The target is a helix-turn-helix conjugative transposon-like domain-containing protein from the Terrabacteria group, or possibly one domain of it: MDGQEKLLDYETIKAAVAGERWATEKVLAHYADYINELSTVEIRQANGKKKKVIDEDIRQRISLKLLEALPSFPLEQR

The starting binder is an antibody Fv: VH: EVQLVESGAEVKKPGASVKVSCKASGYTFTNSFMTWVRQAPGQGLEWMGWILIVTGETNYAQRLQGRVTMTTDTSTSTAYMELRSLRSDDTAVYYCARTPLAFEPNPEDRKAPWGQGTLVTVSS VL: DIQMTQSPSSLSASVGDRVTITCRASQSVSDHLNWYQQKPGKAPKLLISAASTLESGVPSRFSGSGSGTDFTLTISSLQPDDFATYYCQQYRKSPETFGQGTKLEIK

The site is mostly helical. Target Arg21 and Trp22 lie at one end, near Glu11, and meet the light chain, while heavy-chain Phe33 and Trp50 also contact Arg21. CDR-H3 covers target Leu28, Ala29, Ala32 and Ile35 and reaches Asn36 and Arg59. CDR-H1 and CDR-H2 extend to target Glu56, Gln60, Leu64 and Leu67. Numbering is sequential along each chain.

Every statement about binding rests on a predicted interface, so structures and outcomes are computed, not measured. Each mutant is made from, and compared with, the best design so far, called the reference.

Heavy-chain T28L with light-chain R92Y comes out behind the starting design in the prediction. In CDR-L3, Tyr92 keeps the arginine's packing and backbone hydrogen bond with target Trp22, but cannot form its salt bridge to Glu11. In CDR-H1, Leu28 rests on target Glu56 as threonine does, although nearby heavy-chain Asn31 loses its hydrogen bond to that glutamate. Either mutation could be responsible.

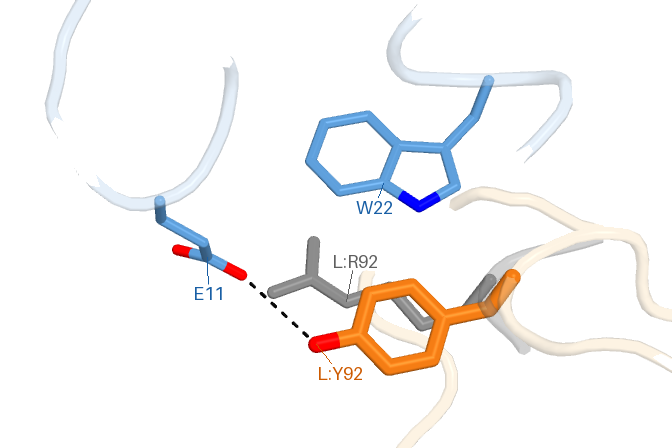
Light-chain R92Y beside target Glu11 and Trp22, with the old side chain gray, the new one orange and target residues blue. Dashes in these pictures mark polar contacts in a single prediction; the text counts only contacts that most of the models share.

With heavy-chain T30H and E104Q, computed binding goes down. His30 in CDR-H1 still touches target Gln60 but lacks the threonine's hydrogen bond. Gln104 in CDR-H3 removes a negative charge close to target Glu56, yet reduces the salt bridge with Arg59 to a hydrogen bond. The relief from repulsion apparently does not repay the lost polar contacts.

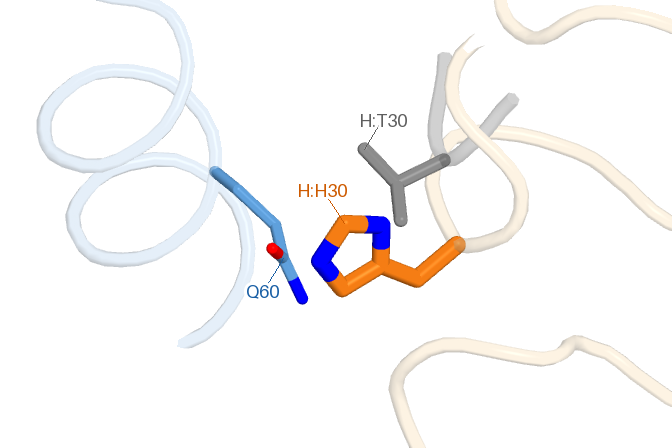
Heavy-chain T30H next to target Gln60.

Light-chain H32Y and E96D give a far poorer predicted binder. In the reference, His32 of CDR-L1 lies against target Trp22, and Glu96 of CDR-L3 pairs with target Arg21. The mutant cannot be placed reliably on the target, so its contacts are unknown. Tyrosine might crowd the tryptophan, or the shorter aspartate might fail to reach the arginine.

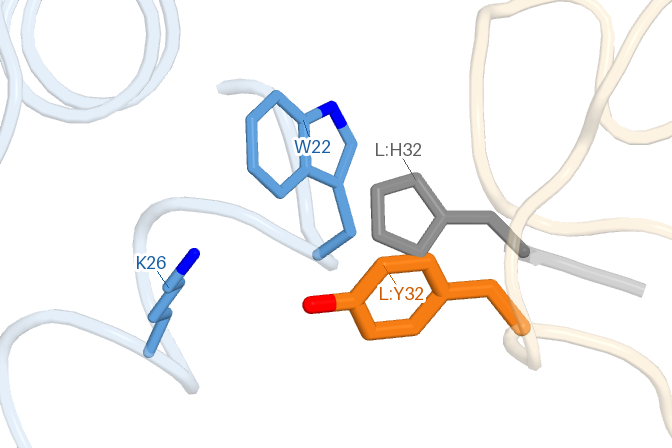
Light-chain H32Y with target Trp22 and Lys26.

Heavy-chain F103L with E104Q is predicted to destabilize the complex. Phe103 spans target Leu28, Ala32, Ile35 and Arg59, and its backbone hydrogen-bonds to Asn36 and Arg59. The smaller leucine touches only target Ala29 and Ala32 and loses those backbone bonds, suggesting that a ring fills this surface better. Gln104 again gives up the salt bridge, so the cost cannot be assigned to leucine alone.

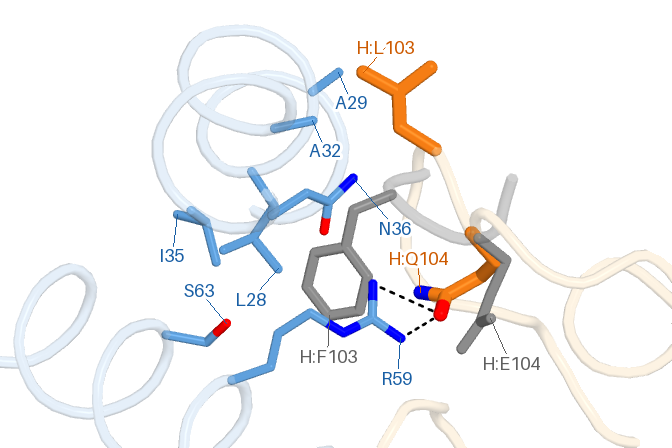
Heavy-chain F103L and E104Q among target Leu28, Ala29, Ala32, Ile35, Asn36 and Arg59.

Heavy-chain F33Y with light-chain Y91F comes out ahead in the prediction and becomes the reference. Tyr33 in CDR-H1 stays against target Arg21 and Glu25 but leaves Thr24. Phe91 in CDR-L3 retains target Arg21 and Trp22, so that packing needs no hydroxyl. Meanwhile, heavy-chain Ala102 gains a backbone hydrogen bond to target Glu25 and contact with Leu28. The benefit may therefore be indirect, through better seating of CDR-H3.

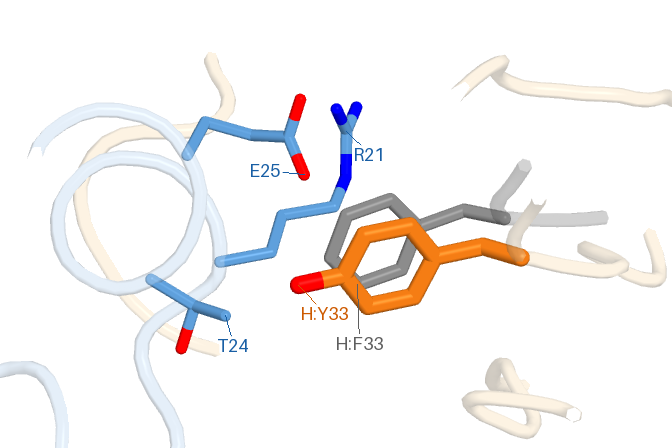
Heavy-chain F33Y against target Arg21, Thr24 and Glu25.

Heavy-chain N59Q and E104D lower computed binding. Gln59 in CDR-H2 preserves the hydrogen bond to the backbone of target Gly19. Asp104 keeps the negative charge but, being a methylene shorter, only grazes target Arg59, and heavy-chain Ala102 loses its hold on target Glu25. The salt bridge appears to need reach as well as charge.

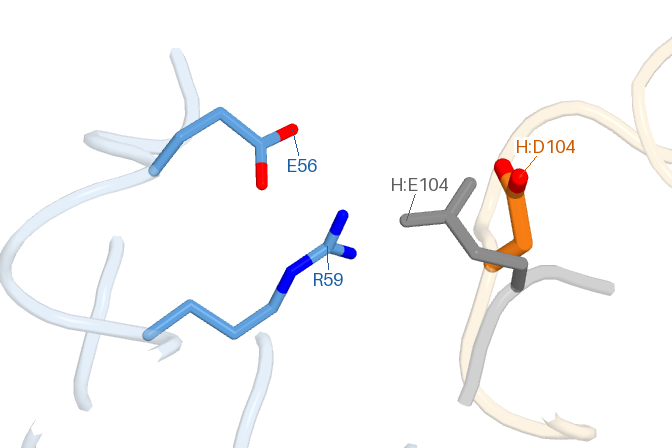
Heavy-chain E104D near target Glu56 and Arg59.

Computed binding goes down sharply with heavy-chain L101W and A102L. In the reference, these CDR-H3 residues sit directly on a target helix, Leu101 against Leu28 and Ala102 against Glu25, Leu28 and Ala29. No dependable arrangement of the mutant complex emerges. Enlarging both side chains plausibly leaves the loop too bulky to lie along the helix.

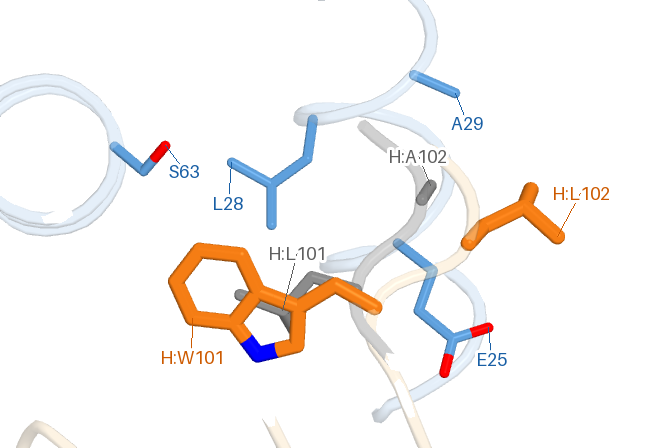
Heavy-chain L101W and A102L with target Glu25, Leu28, Ala29 and Ser63.

The mutant carrying heavy-chain A102S and E104Q comes out far behind in the prediction. Ser102 adds a side-chain hydrogen bond to target Glu25 but loses the alanine's packing, while Gln104 scarcely reaches target Arg59. Heavy-chain Thr28 and Asn31 also release target Glu56, and heavy-chain Phe103 leaves target Ile35. The new bond seems insufficient to offset this wider loosening.

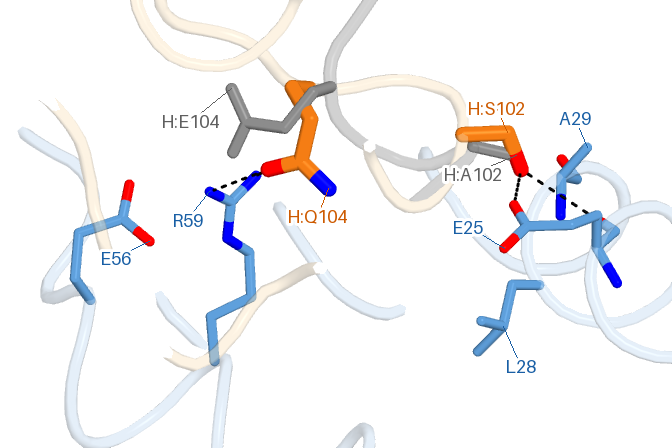
Heavy-chain A102S and E104Q with target Glu25, Leu28, Ala29, Glu56 and Arg59.

Heavy-chain V54L with A102S is predicted to stabilize the complex, and both mutations are carried forward. Leu54 in CDR-H2 covers target Gln60 and Leu64, as valine does. Ser102 now hydrogen-bonds to the side chain of target Glu25 and the backbone of Glu25 and Ala29, while staying packed against both residues. Its contrasting fate in the preceding mutant suggests that the accompanying mutation matters and casts suspicion on E104Q, although serine's own contribution is not isolated.

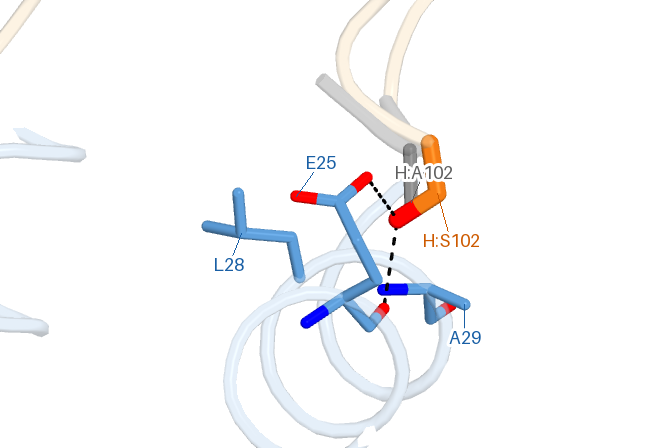
Heavy-chain A102S against target Glu25, Leu28 and Ala29.

Combining heavy-chain S102W with light-chain K93Y yields a much poorer predicted binder, whose position on the target is uncertain. Lys93 in CDR-L3 only brushes target Glu20 in the reference, whereas Ser102 fits closely against target Glu25 and Ala29. Tryptophan is thus the likelier cause, since it replaces a bonded hydroxyl with a large ring system.

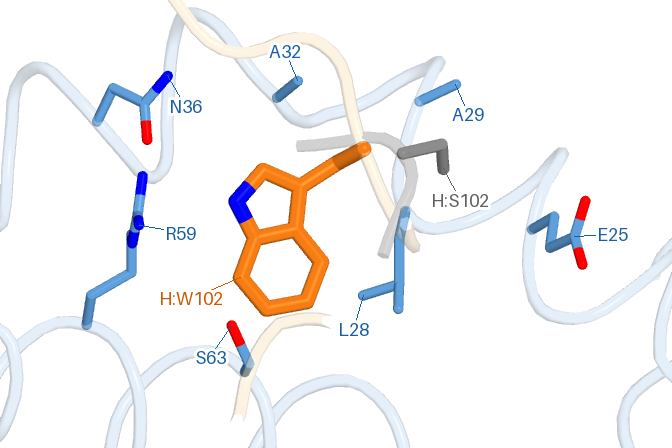
Heavy-chain S102W amid target residues including Glu25, Leu28, Ala29 and Ala32.

Heavy-chain W50Q and light-chain H32K are predicted to destabilize the complex greatly. Gln50 in CDR-H2 still touches target Arg21, and Lys32 still touches target Trp22, but neither offers a ring for stacking against these flat groups. Heavy-chain Tyr33 also leaves target Glu25, and heavy-chain Ser102 loses its bonds to the target backbone. Keeping the same neighbors apparently does not guarantee equally good packing.

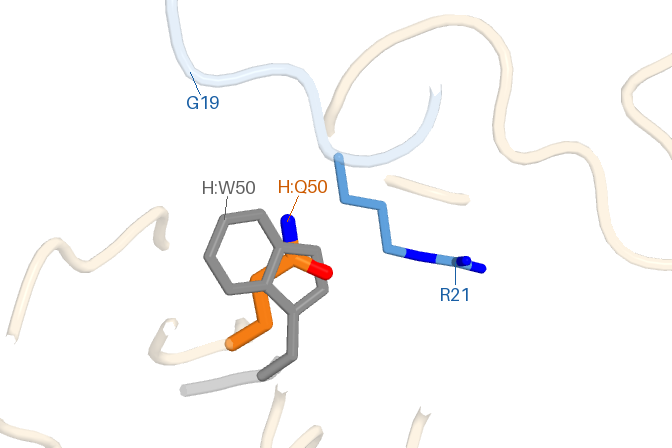
Heavy-chain W50Q beside target Gly19 and Arg21.

Heavy-chain T28S and F103Y leave computed binding essentially unchanged, and the reference stays. Ser28 maintains contact with target Glu56. Tyr103 reproduces the phenylalanine's packing on target Leu28, Ala32, Ile35 and Arg59, along with its backbone bond to Asn36. This fits a position that favors an aromatic ring and tolerates an added hydroxyl.

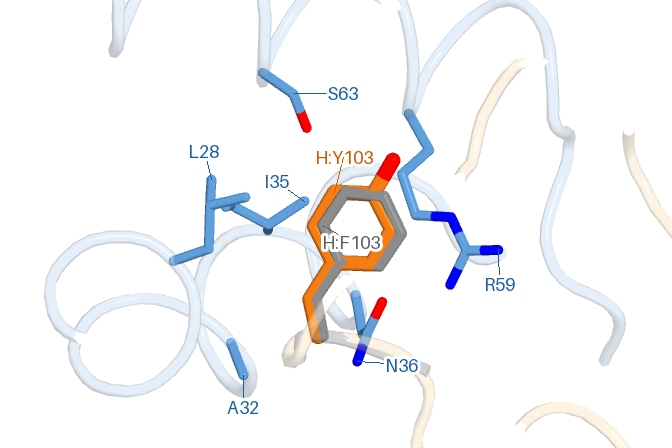
Heavy-chain F103Y among target Leu28, Ala32, Ile35, Asn36, Arg59 and Ser63.

With heavy-chain N59G and P105V, computed binding goes up, making this mutant the reference. By this stage Asn59 has no persistent target contact, and glycine has none either. Pro105 in CDR-H3 skims target Asn36, Ile54 and Arg59, and valine skims only Asn36. Contact with target Leu28 passes from heavy-chain Phe103 to Ser102, which loses its bond to the backbone of target Ala29. These contacts do not explain the gain; altered loop flexibility is one possibility.

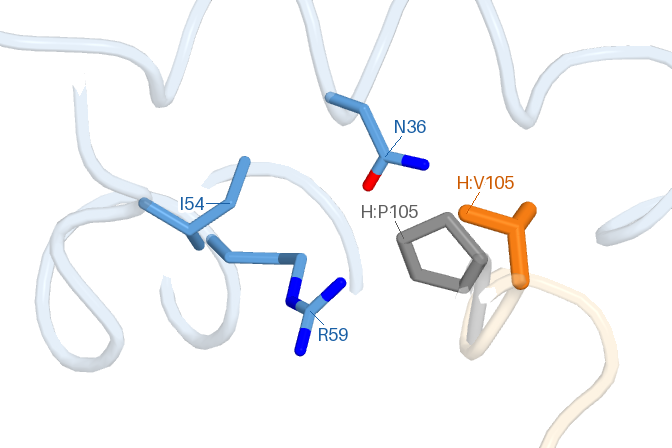
Heavy-chain P105V near target Asn36, Ile54 and Arg59.

Heavy-chain P100M with L101I falls far behind in the prediction. Met100, like proline, hardly touches target Glu25, and Ile101 keeps contact with target Leu28. The main change is next door, where heavy-chain Ser102 loses all its hydrogen bonding to target Glu25. Removing the rigid proline or introducing a β-branched side chain may distort the loop that positions the serine.

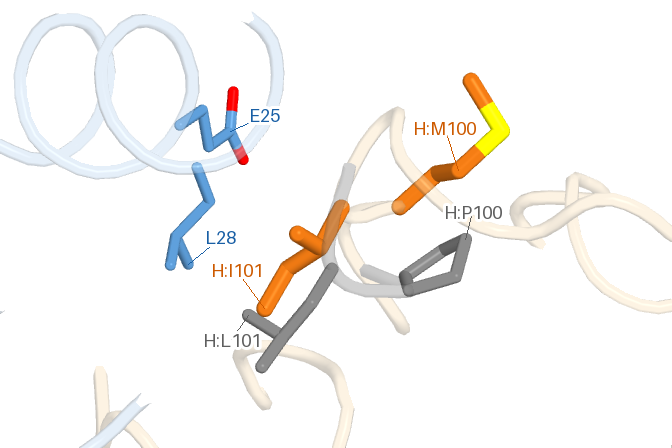
Heavy-chain P100M and L101I with target Glu25 and Leu28.

Heavy-chain S102Y and F103I make a far poorer predicted binder. Tyr102 touches only target Ala29, giving up the bonds to Glu25 and the packing on Glu25 and Leu28. Ile103 keeps the backbone bonds to target Asn36 and Arg59 but no longer reaches Ile35. The pair probably adds bulk where space is tight and removes it where a ring is useful.

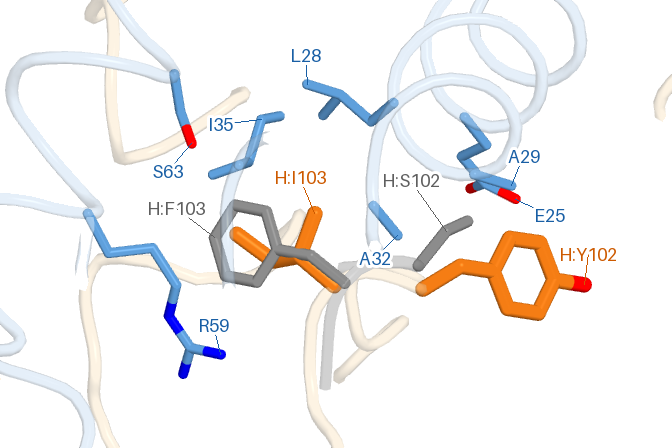
Heavy-chain S102Y and F103I with target Glu25, Leu28, Ala29, Ala32, Ile35 and Arg59.

Light-chain H32W and R92Y bring computed binding down. Both new rings lie against target Trp22, and the backbone bond from light-chain position 92 survives. The only contact lost is the salt bridge to target Glu11. As in the earlier R92Y mutant, extra aromatic surface seems a poor exchange for that charge pair, though Trp32 may also contribute.

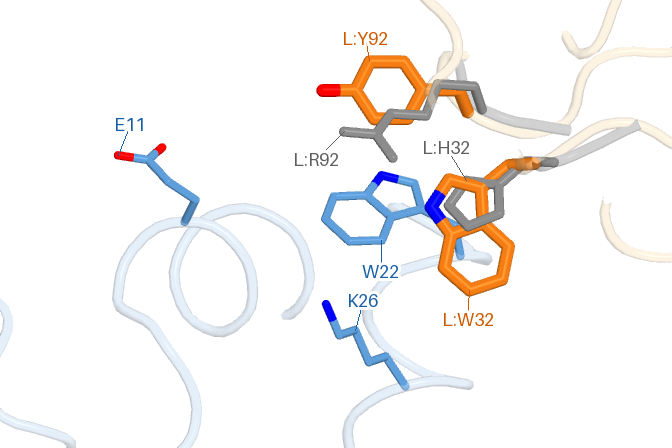
Light-chain H32W and R92Y beside target Glu11, Trp22 and Lys26.

Heavy-chain L101V with S102K is predicted to destabilize the complex severely. Val101 still meets target Leu28. Lys102 might be expected to pair with target Glu25, but it touches only Ala29 and loses the serine's hydrogen bonds, while heavy-chain Phe103 slips off target Ile35. Lysine is probably too long to use an opposite charge so close to its own backbone.

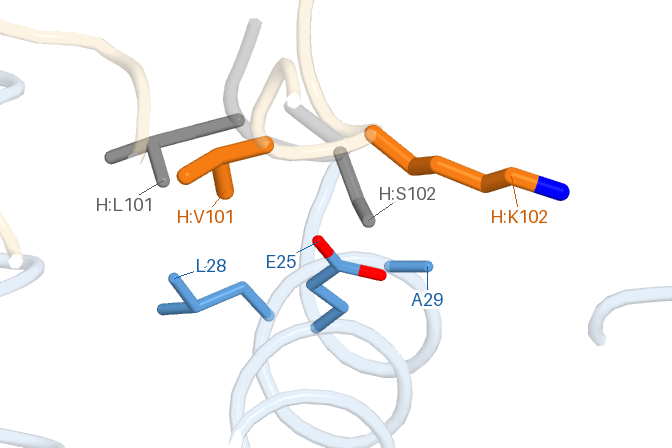
Heavy-chain L101V and S102K against target Glu25, Leu28 and Ala29.

Computed binding drops steeply with heavy-chain Y33R and light-chain S94V, and the prediction settles on no trustworthy binding geometry. In the reference, Tyr33 lies against target Arg21 and Glu25, while Ser94 of CDR-L3 makes only glancing contact with target Glu20. Losing the ring and placing a positive charge beside target Arg21 is a plausible, unconfirmed cause.

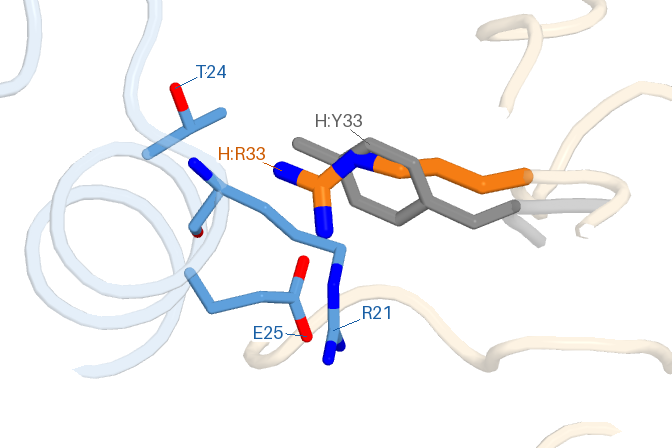
Heavy-chain Y33R, laid onto the reference's pose, with target Arg21, Thr24 and Glu25.

The best design overall carries heavy-chain F33Y, V54L, N59G, A102S and P105V with light-chain Y91F, and is a far better predicted binder than the start, with a confidently modelled interface: VH: EVQLVESGAEVKKPGASVKVSCKASGYTFTNSYMTWVRQAPGQGLEWMGWILILTGETGYAQRLQGRVTMTTDTSTSTAYMELRSLRSDDTAVYYCARTPLSFEVNPEDRKAPWGQGTLVTVSS VL: DIQMTQSPSSLSASVGDRVTITCRASQSVSDHLNWYQQKPGKAPKLLISAASTLESGVPSRFSGSGSGTDFTLTISSLQPDDFATYYCQQFRKSPETFGQGTKLEIK

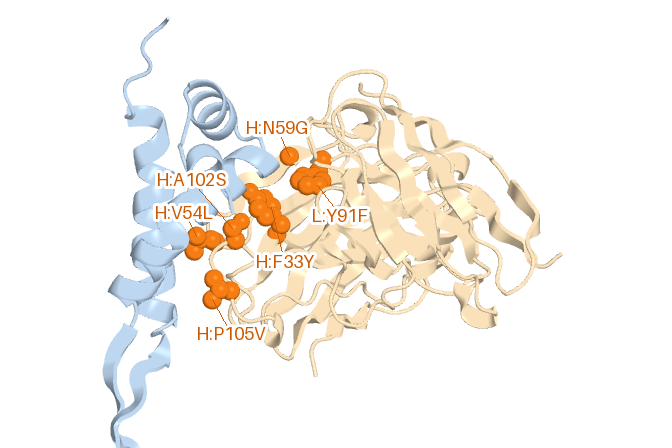
The whole final complex, with the target pale blue, the binder pale orange and side chains that differ from the start as orange spheres.

Because the mutations come in pairs, preferences at single positions are inferences. Around target Arg21 and Trp22, the predictions favor rings at heavy-chain Tyr33 and Trp50 and light-chain His32 and Phe91. They also favor long, charged side chains that reach their partners: light-chain Arg92 for target Glu11, light-chain Glu96 for target Arg21, and heavy-chain Glu104 for target Arg59, despite nearby Glu56. At the other end of the site, heavy-chain Thr30 and Asn31 supply hydrogen bonds to target Gln60 and Glu56, and heavy-chain Leu54 gives hydrophobic cover to target Leu64.

At the center, the predictions favor a CDR-H3 that keeps Pro100 and Leu101, places a small residue at 102, with serine able to bond to target Glu25, and presents phenylalanine or tyrosine at 103 to target Ala32 and Ile35. They disfavor bulky or long residues at heavy-chain 102, aliphatic replacements at heavy-chain 103, loss of the rings around target Arg21 and Trp22, and shortening or neutralizing the salt-bridging side chains.